Engineer: The target is the bacterial tRNA threonylcarbamoyladenosine biosynthesis protein TsaE: MEKIIQTLAELEAEAADFVRSLMPGERATLVTLAGELGAGKTAFTKAVAKAFGVEETVNSPTFVLEKIYMLPVVSVFKRFVHIDAYRLETGSDLAALGFDELLQDPGNLIMLEWPERVVDALPEPSARISLIVNDDGSRTVSYTYAE

The starting design is a 94-residue minibinder: RLLRRERLNDYARAEIYEDEDDDKLTYRIVFDREKLREYVEENPDESPRQVRLKVFARFLRRFRREIERAGAKYRVITLHDDGTLEIALYRRRR

Co-folded model of the target and the binder:
Amino acid sequence: MEKIIQTLAELEAEAADFVRSLMPGERATLVTLAGELGAGKTAFTKAVAKAFGVEETVNSPTFVLEKIYMLPVVSVFKRFVHIDAYRLETGSDLAALGFDELLQDPGNLIMLEWPERVVDALPEPSARISLIVNDDGSRTVSYTYAE
Amino acid sequence: RLLRRERLNDYARAEIYEDEDDDKLTYRIVFDREKLREYVEENPDESPRQVRLKVFARFLRRFRREIERAGAKYRVITLHDDGTLEIALYRRRR
């Protein structure tokens, strides 16, 4: 499924619709987010955090590898986990951050940017999101769900 | 403010800090540069970065229950330019 996003408001509405569609399973809900630098991955992640009512700044990933936010009691998830793998090189790097333990908790929604850097450690994600910058400056958001 | 030091191995220690208003607890994994370099020279299959992350993984396993009991609302793991790894636990009072 694909959607074309032209404005920040459209991005925020799309992120809200996406998270409302998610249901916890027996393990953590893993969502990977792929795209080139500047494609809007961080903006989409901020929009997801905003949809959960998280007021904290979603920072540039220059030094931050992982952020875990406790979510409001009304949320179907207990924690939103943001991982930026841009500075990681292998799946063992991801394991060093406690990824295996995070995956075992069904209360976690994990959004992982730059999945291609750690593909050797990733189980099949619940959803894969791809962001592409179009020639006119709009974004195409593509979704692939696990069967 | 430094609360504790915990030796992790011959070339690394954890330093635990509490910020002035008690809403942030920080664990900083600090490396002895010379001893780390000696270890890496003796173990050429591992890069300094891989070694630092391996030590961090052991730290997380050792301190897991303590970190969980801290009850943090937010947890942030940071890799600094100097190679220091840090986990900051932000505790909010009701």

Where do they meet?

Analyst: The binder's fourth strand pairs with the target's strand from Phe63 to Met70, while its second helix lies against the target's Glu89, Asp93, Ala96 and Leu97. Every structure and outcome here is a computed prediction, not a lab measurement. Each step makes swaps in the parent, the best binder so far.

Engineer: True or false: with p.Ile77Phe and p.Asp81Leu, the design no longer binds as well as the parent.

Analyst: True, predicted binding is far weaker. Ile77, on the pairing strand, nestles against the target's Leu65, Glu66 and Leu97, and Asp81, in the following loop, against its Phe63. The variant has no reliable placement, so crowding by the new ring is only a guess.

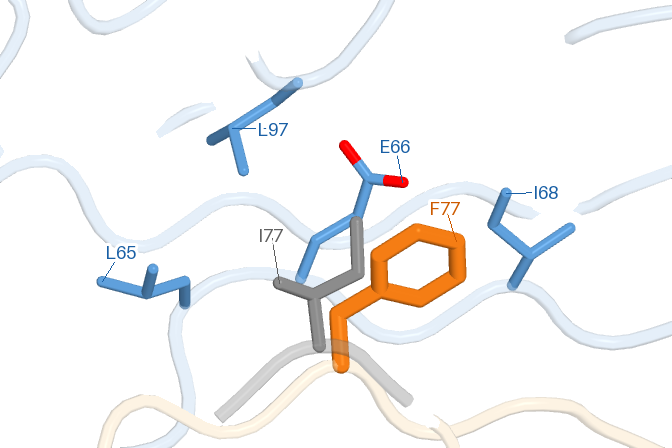
The swap p.Ile77Phe near target Leu65, Glu66, Ile68 and Leu97, with the old side chain gray, the new one orange and target residues blue. These views use one predicted model apiece and draw its polar contacts as dashes; the discussion ignores those that don't recur across predictions.

Engineer: Would p.His80Ile with p.Asp81Ile make the binder better?

Analyst: Probably not; it looks far worse. His80 only grazes the target's Phe63, and Asp81 rests against it. With two polar side chains turned greasy, no dependable complex emerges to show why.

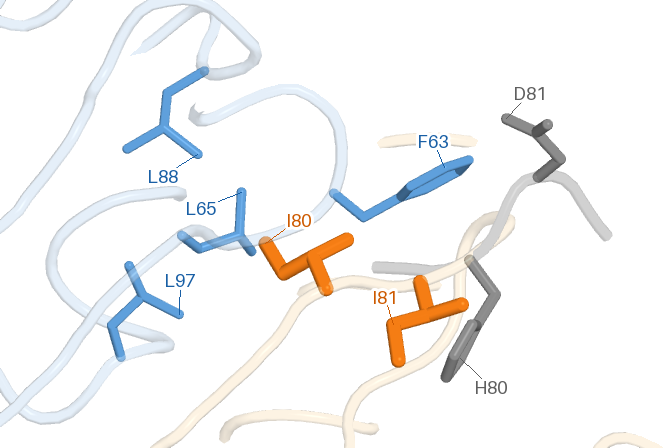
The swaps p.His80Ile and p.Asp81Ile, overlaid on the parent's pose, near target Phe63, Leu65, Leu88 and Leu97.

Engineer: Evaluate p.Tyr74Glu with p.Leu85Glu: better, worse or equivalent?

Analyst: A far worse binder, by prediction. Tyr74 lies against the target's Tyr69, and Leu85, on the fifth strand, brushes its Leu65. Either new charge could be responsible, and the variant's position is too uncertain to tell.

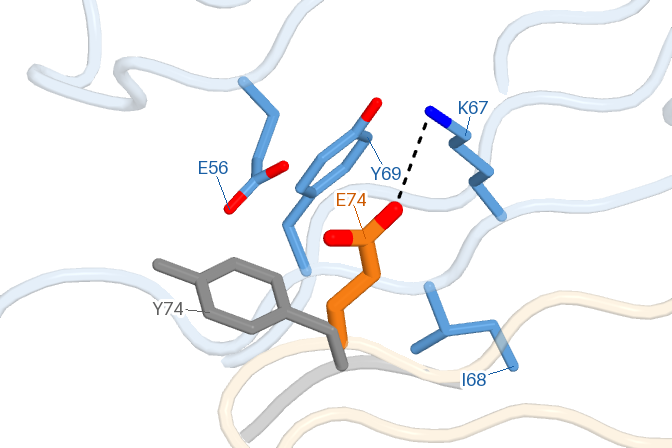
The swap p.Tyr74Glu near target Glu56, Lys67, Ile68 and Tyr69.

Engineer: Tell me whether p.Leu79Phe with p.Leu85Val affects binding.

Analyst: It seems to: predicted binding weakens sharply. Phe79 still touches the target's Leu65 but loses leucine's backbone hydrogen bond to its Phe63, and Val85 falls out of contact. Asp81 leaves the target's Phe63 for a salt bridge with its Arg87. This end of the strand pairing may be loosening.

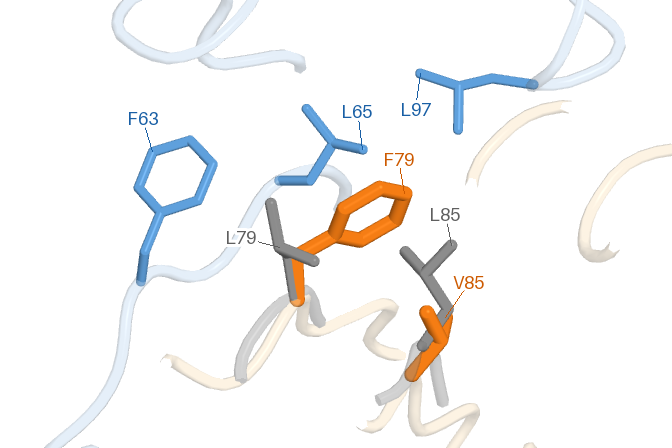
The swaps p.Leu79Phe and p.Leu85Val near target Phe63, Leu65 and Leu97.

Engineer: Is the binder worse than the parent after p.Ala57Lys and p.Leu79Trp?

Analyst: Yes, it is expected to bind worse. Lys57, in the helix, meets the target's Ala96 as alanine does. Trp79 keeps leucine's contacts and hydrogen-bonds through the backbone to the target's Arg87, which also pairs with Asp81. The contacts don't explain the decline, though both swaps add bulk.

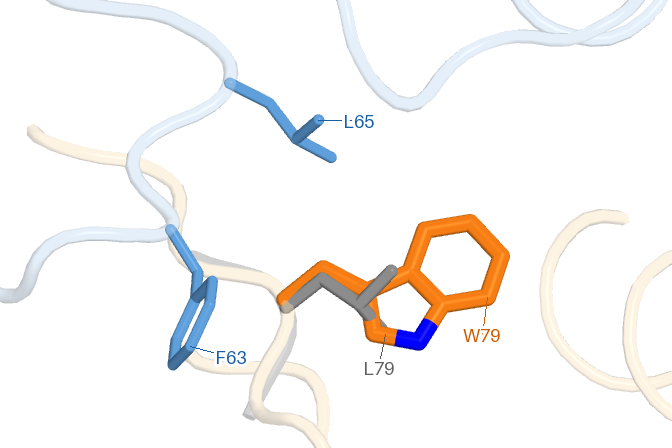
The swap p.Leu79Trp near target Phe63 and Leu65.

Engineer: Are p.Leu60Glu and p.Arg61Ile tolerated without loss of affinity?

Analyst: No, predicted affinity drops. Glu60 gives up leucine's hydrophobic contact with the target's Leu97, and neither residue at 61 engages the target. A charge plausibly suits that greasy spot poorly.

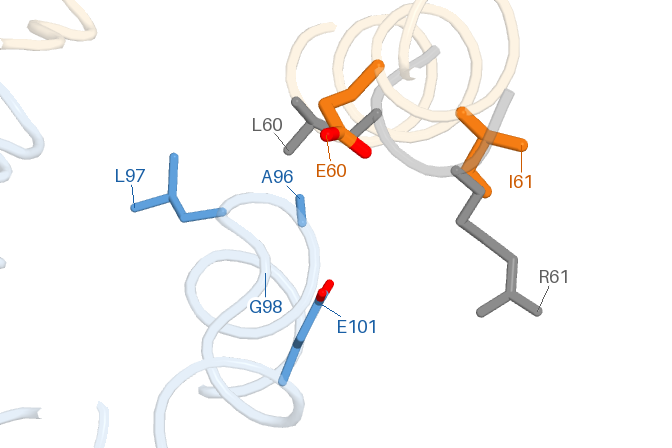
The swaps p.Leu60Glu and p.Arg61Ile near target Ala96, Leu97, Gly98 and Glu101.

Engineer: True or false: with p.Tyr74Glu and p.Thr78Gly, the design no longer binds as well as the parent.

Analyst: False; it is predicted to bind better, and becomes the parent. Glu74 keeps the contact with the target's Tyr69 and adds a salt bridge to its Lys67. Gly78, like threonine, only skims the target, while Val76 now reaches the target's Pro61. Credit can't be divided, but the earlier setback with Glu74 now points toward Glu85.

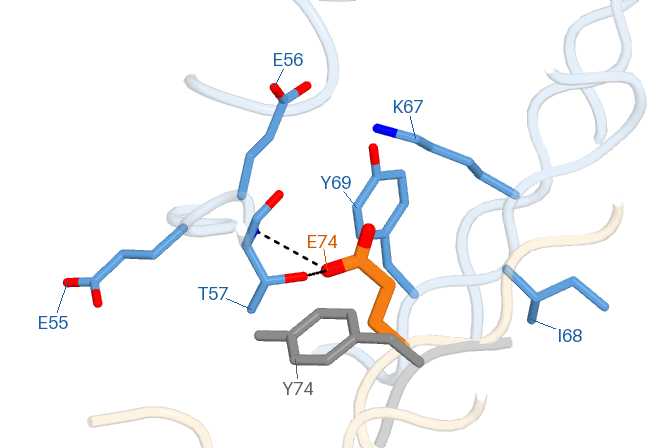
The swap p.Tyr74Glu near target Glu55, Glu56, Thr57, Lys67, Ile68 and Tyr69.

Engineer: Would p.Asp81Glu with p.Leu85Gln improve the binder?

Analyst: Probably not; it looks far worse. Glu81 turns a glancing contact with the target's Thr62 into a closer one with a backbone hydrogen bond. However, Gln85 and Ile77 both lose touch with the target's Leu65, so weaker hydrophobic packing may outweigh the gain.

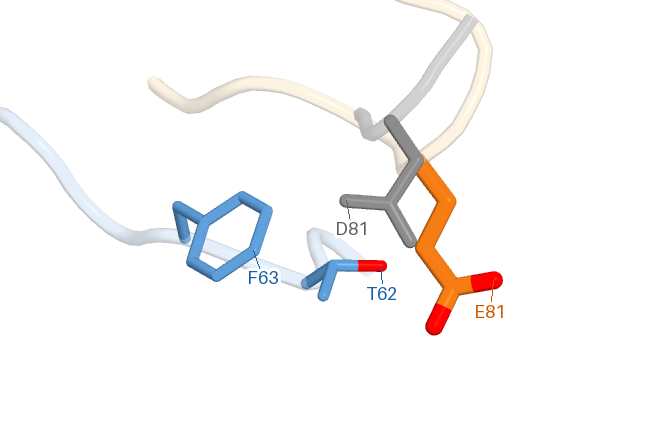
The swap p.Asp81Glu near target Thr62 and Phe63.

Engineer: Evaluate p.Ile77Gln with p.Leu85Met: better, worse or equivalent?

Analyst: Worse, as modelled. Gln77 preserves the backbone pairing and hydrogen-bonds to the target's Glu66, but abandons the side chains of its Leu65 and Leu97. Met85 drifts from that Leu65 too. A polar amide seems a poor substitute between two leucines.

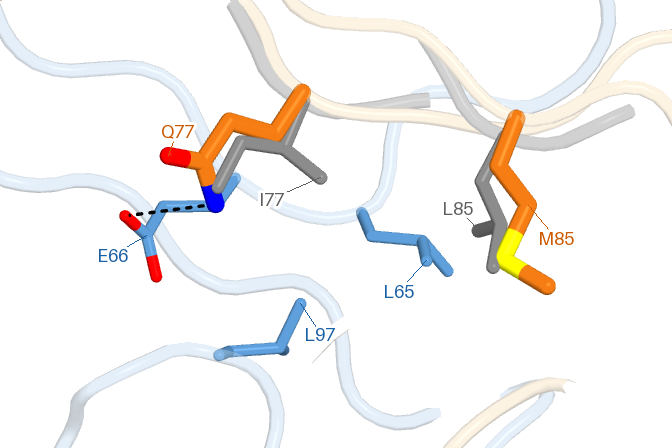
The swaps p.Ile77Gln and p.Leu85Met near target Leu65, Glu66 and Leu97.

Engineer: Tell me whether p.Arg49Phe with p.Gln50Ser affects binding.

Analyst: It seems to: predicted binding improves, and both swaps carry forward. In the helix, Arg49's salt bridges to the target's Glu89 and Asp93 give way to a ring lying across its Arg87, Leu88, Glu89 and Asp93. Ser50 hydrogen-bonds to that Asp93, where glutamine makes no lasting contact. Ser47 gains a hydrogen bond to the target's Glu89, and Leu79 and Asp81 to its Thr62. Together these may offset looser packing at binder positions 53, 60 and 76.

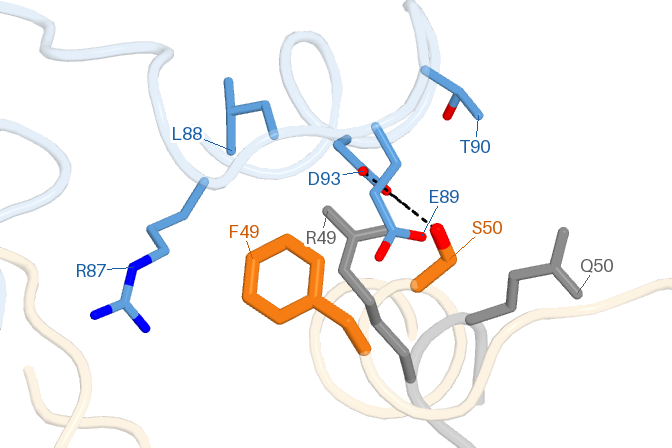
The swaps p.Arg49Phe and p.Gln50Ser near target Arg87, Leu88, Glu89, Thr90 and Asp93.

Engineer: Is the binder worse after p.Phe49Leu and p.Leu60Ile?

Analyst: No, predicted binding is about the same, so the parent stays. Leu49 retains only the target's Glu89 from the ring's footprint, and Ile60 loses leucine's faint touch on its Ala96. Backbone bonds to the target's Thr62 also go, while Leu79 regains its Leu65. The ring appears dispensable.

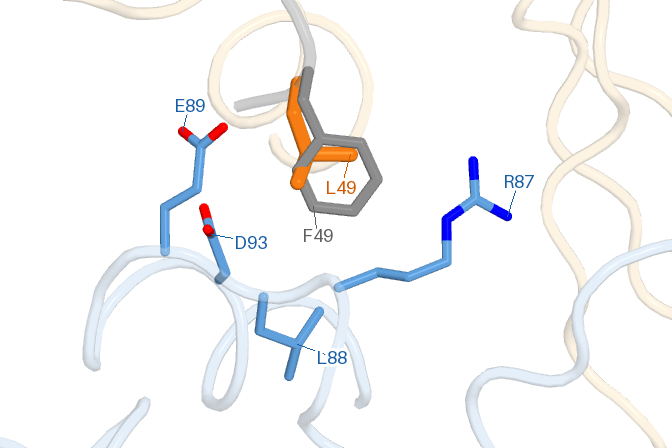
The swap p.Phe49Leu near target Arg87, Leu88, Glu89 and Asp93.

Engineer: Are p.Lys24His and p.Ile77Arg tolerated without loss of affinity?

Analyst: No, computed affinity falls steeply. Position 24, on the third strand, merely shifts from brushing the target's Ser60 to its Asn59. Arg77 bonds to the target's Glu66 and Leu97 backbone, but loses isoleucine's packing against both target leucines. Arg75 loses its own salt bridge to Glu66, perhaps through competition, and Asp81 its bonds to the target's Thr62.

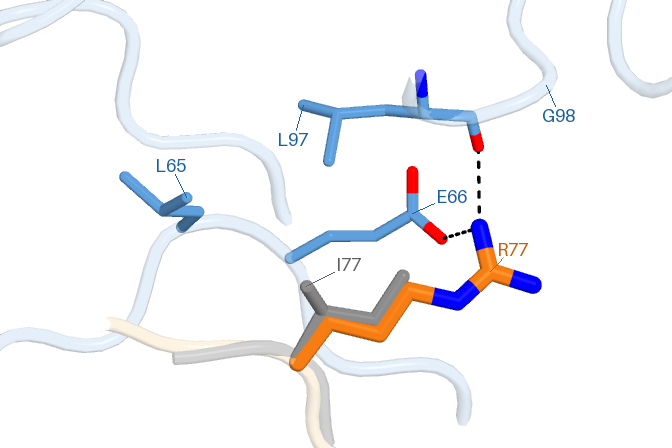
The swap p.Ile77Arg near target Leu65, Glu66, Leu97 and Gly98.

Engineer: True or false: with p.Ser47Asn and p.Glu86Asp, the design no longer binds as well as the parent.

Analyst: False; it is expected to bind about as well, and the parent stays. Asn47, in a loop, hydrogen-bonds to the target's Glu89 just as serine does. The shorter Asp86 forfeits only slight contact with the target's Ser60 and Pro61. Arg75's salt bridge also disappears, without evident cost.

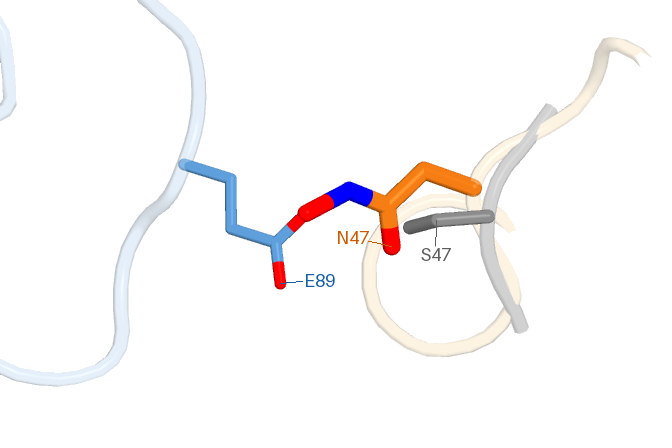
The swap p.Ser47Asn near target Glu89.

Engineer: Would p.Leu60Ile with p.Leu85Ile make the binder better?

Analyst: Probably not; it looks unchanged, and neither swap is kept. The leucines only graze the target's Ala96 and Leu65, and the isoleucines lose even that. Preserving size and hydrophobicity may matter more than those contacts, possibly for the binder's own fold.

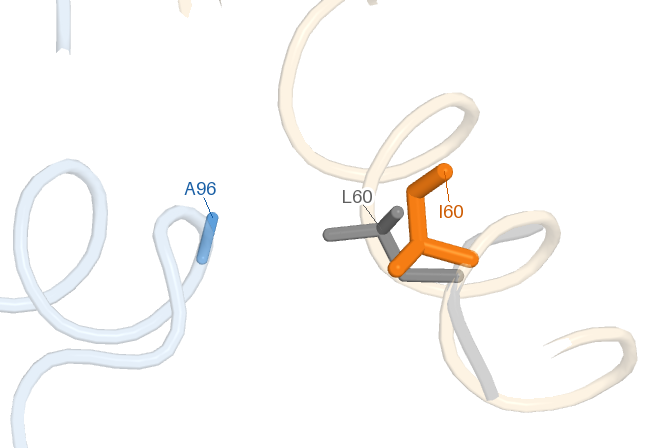
The swap p.Leu60Ile near target Ala96.

Engineer: Evaluate p.Glu74Gln with p.Arg75Phe: better, worse or equivalent?

Analyst: Equivalent in the predictions, so the parent stands. Gln74 replaces the salt bridge to the target's Lys67 with a hydrogen bond, keeps its Thr57 and Tyr69, and adds its Glu55 backbone. Phe75 loses the bridge to the target's Glu66 but still pairs and packs with its Ile68. Neither charge seems essential.

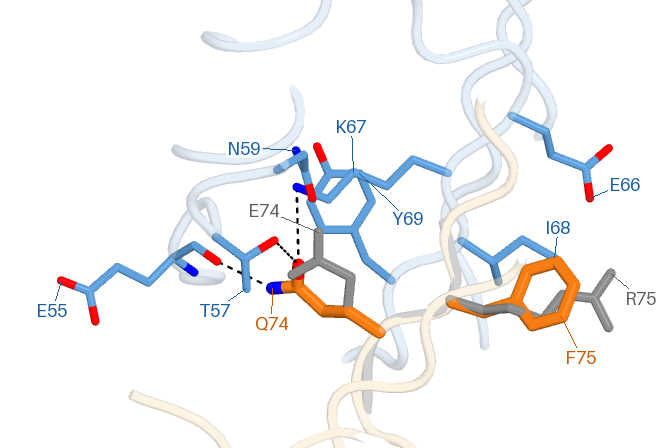
The swaps p.Glu74Gln and p.Arg75Phe near target Glu55, Thr57, Asn59 and Glu66 through Tyr69.

Engineer: Tell me whether p.Leu60Gln with p.Ile77Arg affects binding.

Analyst: It seems to: predicted binding weakens. Gln60 turns a faint contact with the target's Ala96 into a hydrogen bond to its backbone. Arg77 again bridges to the target's Glu66 and now lies against its Leu97, yet still misses the Leu65 side chain. New polar bonds apparently don't repay the lost hydrophobic fit.

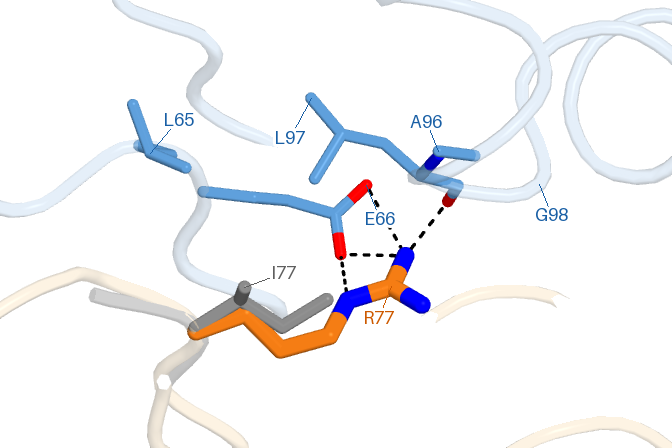
The swap p.Ile77Arg near target Leu65, Glu66, Ala96, Leu97 and Gly98.

Engineer: Is the binder worse after p.Ala57Gly and p.Leu79Met?

Analyst: No, it is predicted to bind better, and becomes the parent. Gly57 has less contact with the target's Ala96 than alanine does, and Met79 keeps leucine's backbone bonds to its Thr62 and Phe63. The contacts don't explain the gain; less bulk at 57 or more flexibility at 79 might ease the fit.

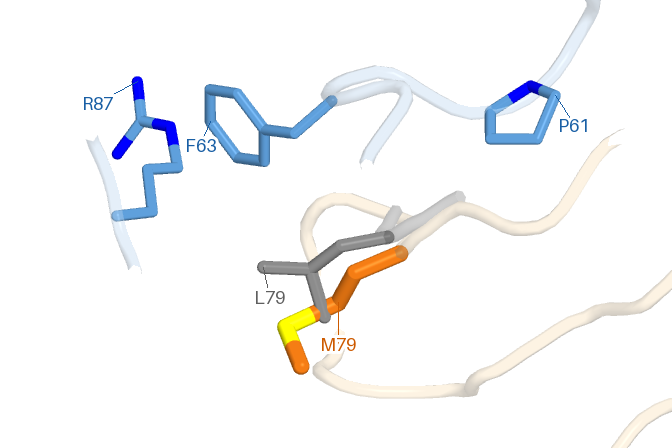
The swap p.Leu79Met near target Pro61, Phe63 and Arg87.

Engineer: Which design is best overall?

Analyst: That one, combining p.Arg49Phe, p.Gln50Ser, p.Ala57Gly, p.Tyr74Glu, p.Thr78Gly and p.Leu79Met. It is predicted to bind far better than the start, with a confidently modelled interface.

Its sequence is: RLLRRERLNDYARAEIYEDEDDDKLTYRIVFDREKLREYVEENPDESPFSVRLKVFGRFLRRFRREIERAGAKERVIGMHDDGTLEIALYRRRR

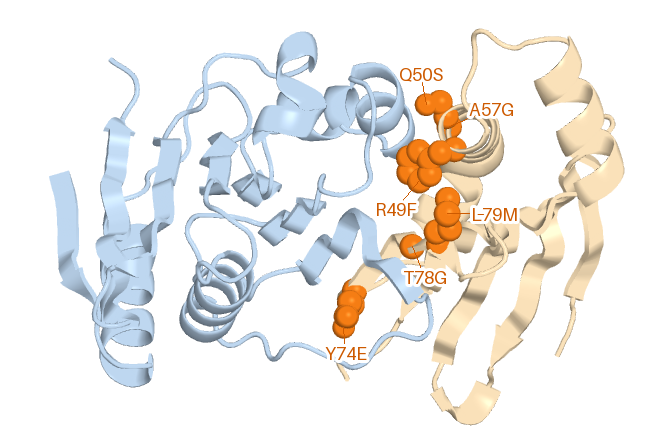
The whole final complex, with the target pale blue, the binder pale orange and side chains that differ from the start as orange spheres.

Engineer: What does this target want from a binder?

Analyst: The predictions favor backbone pairing from binder positions 73, 75, 77 and 79 to the target's strand between Thr62 and Met70. Along it, they favor isoleucine at 77 against the target's Leu65 and Leu97, valine at 76, glutamate or glutamine at 74 near its Lys67, and flexible methionine at 79, with aspartate at 81 beside its Thr62.

Around the helix, they favor a hydrophobic residue at 49, hydrogen-bond donors at 47 and 50 for the target's Glu89 and Asp93, a small residue at 57, and leucine or isoleucine at 60. Those two also suit 85.

Swaps come in pairs, so individual blame is uncertain. Still, the predictions argue against aromatic rings at 77 or 79, replacing Asp81, and polar or charged side chains at 60, 77 or 85, even where they add a hydrogen bond or salt bridge.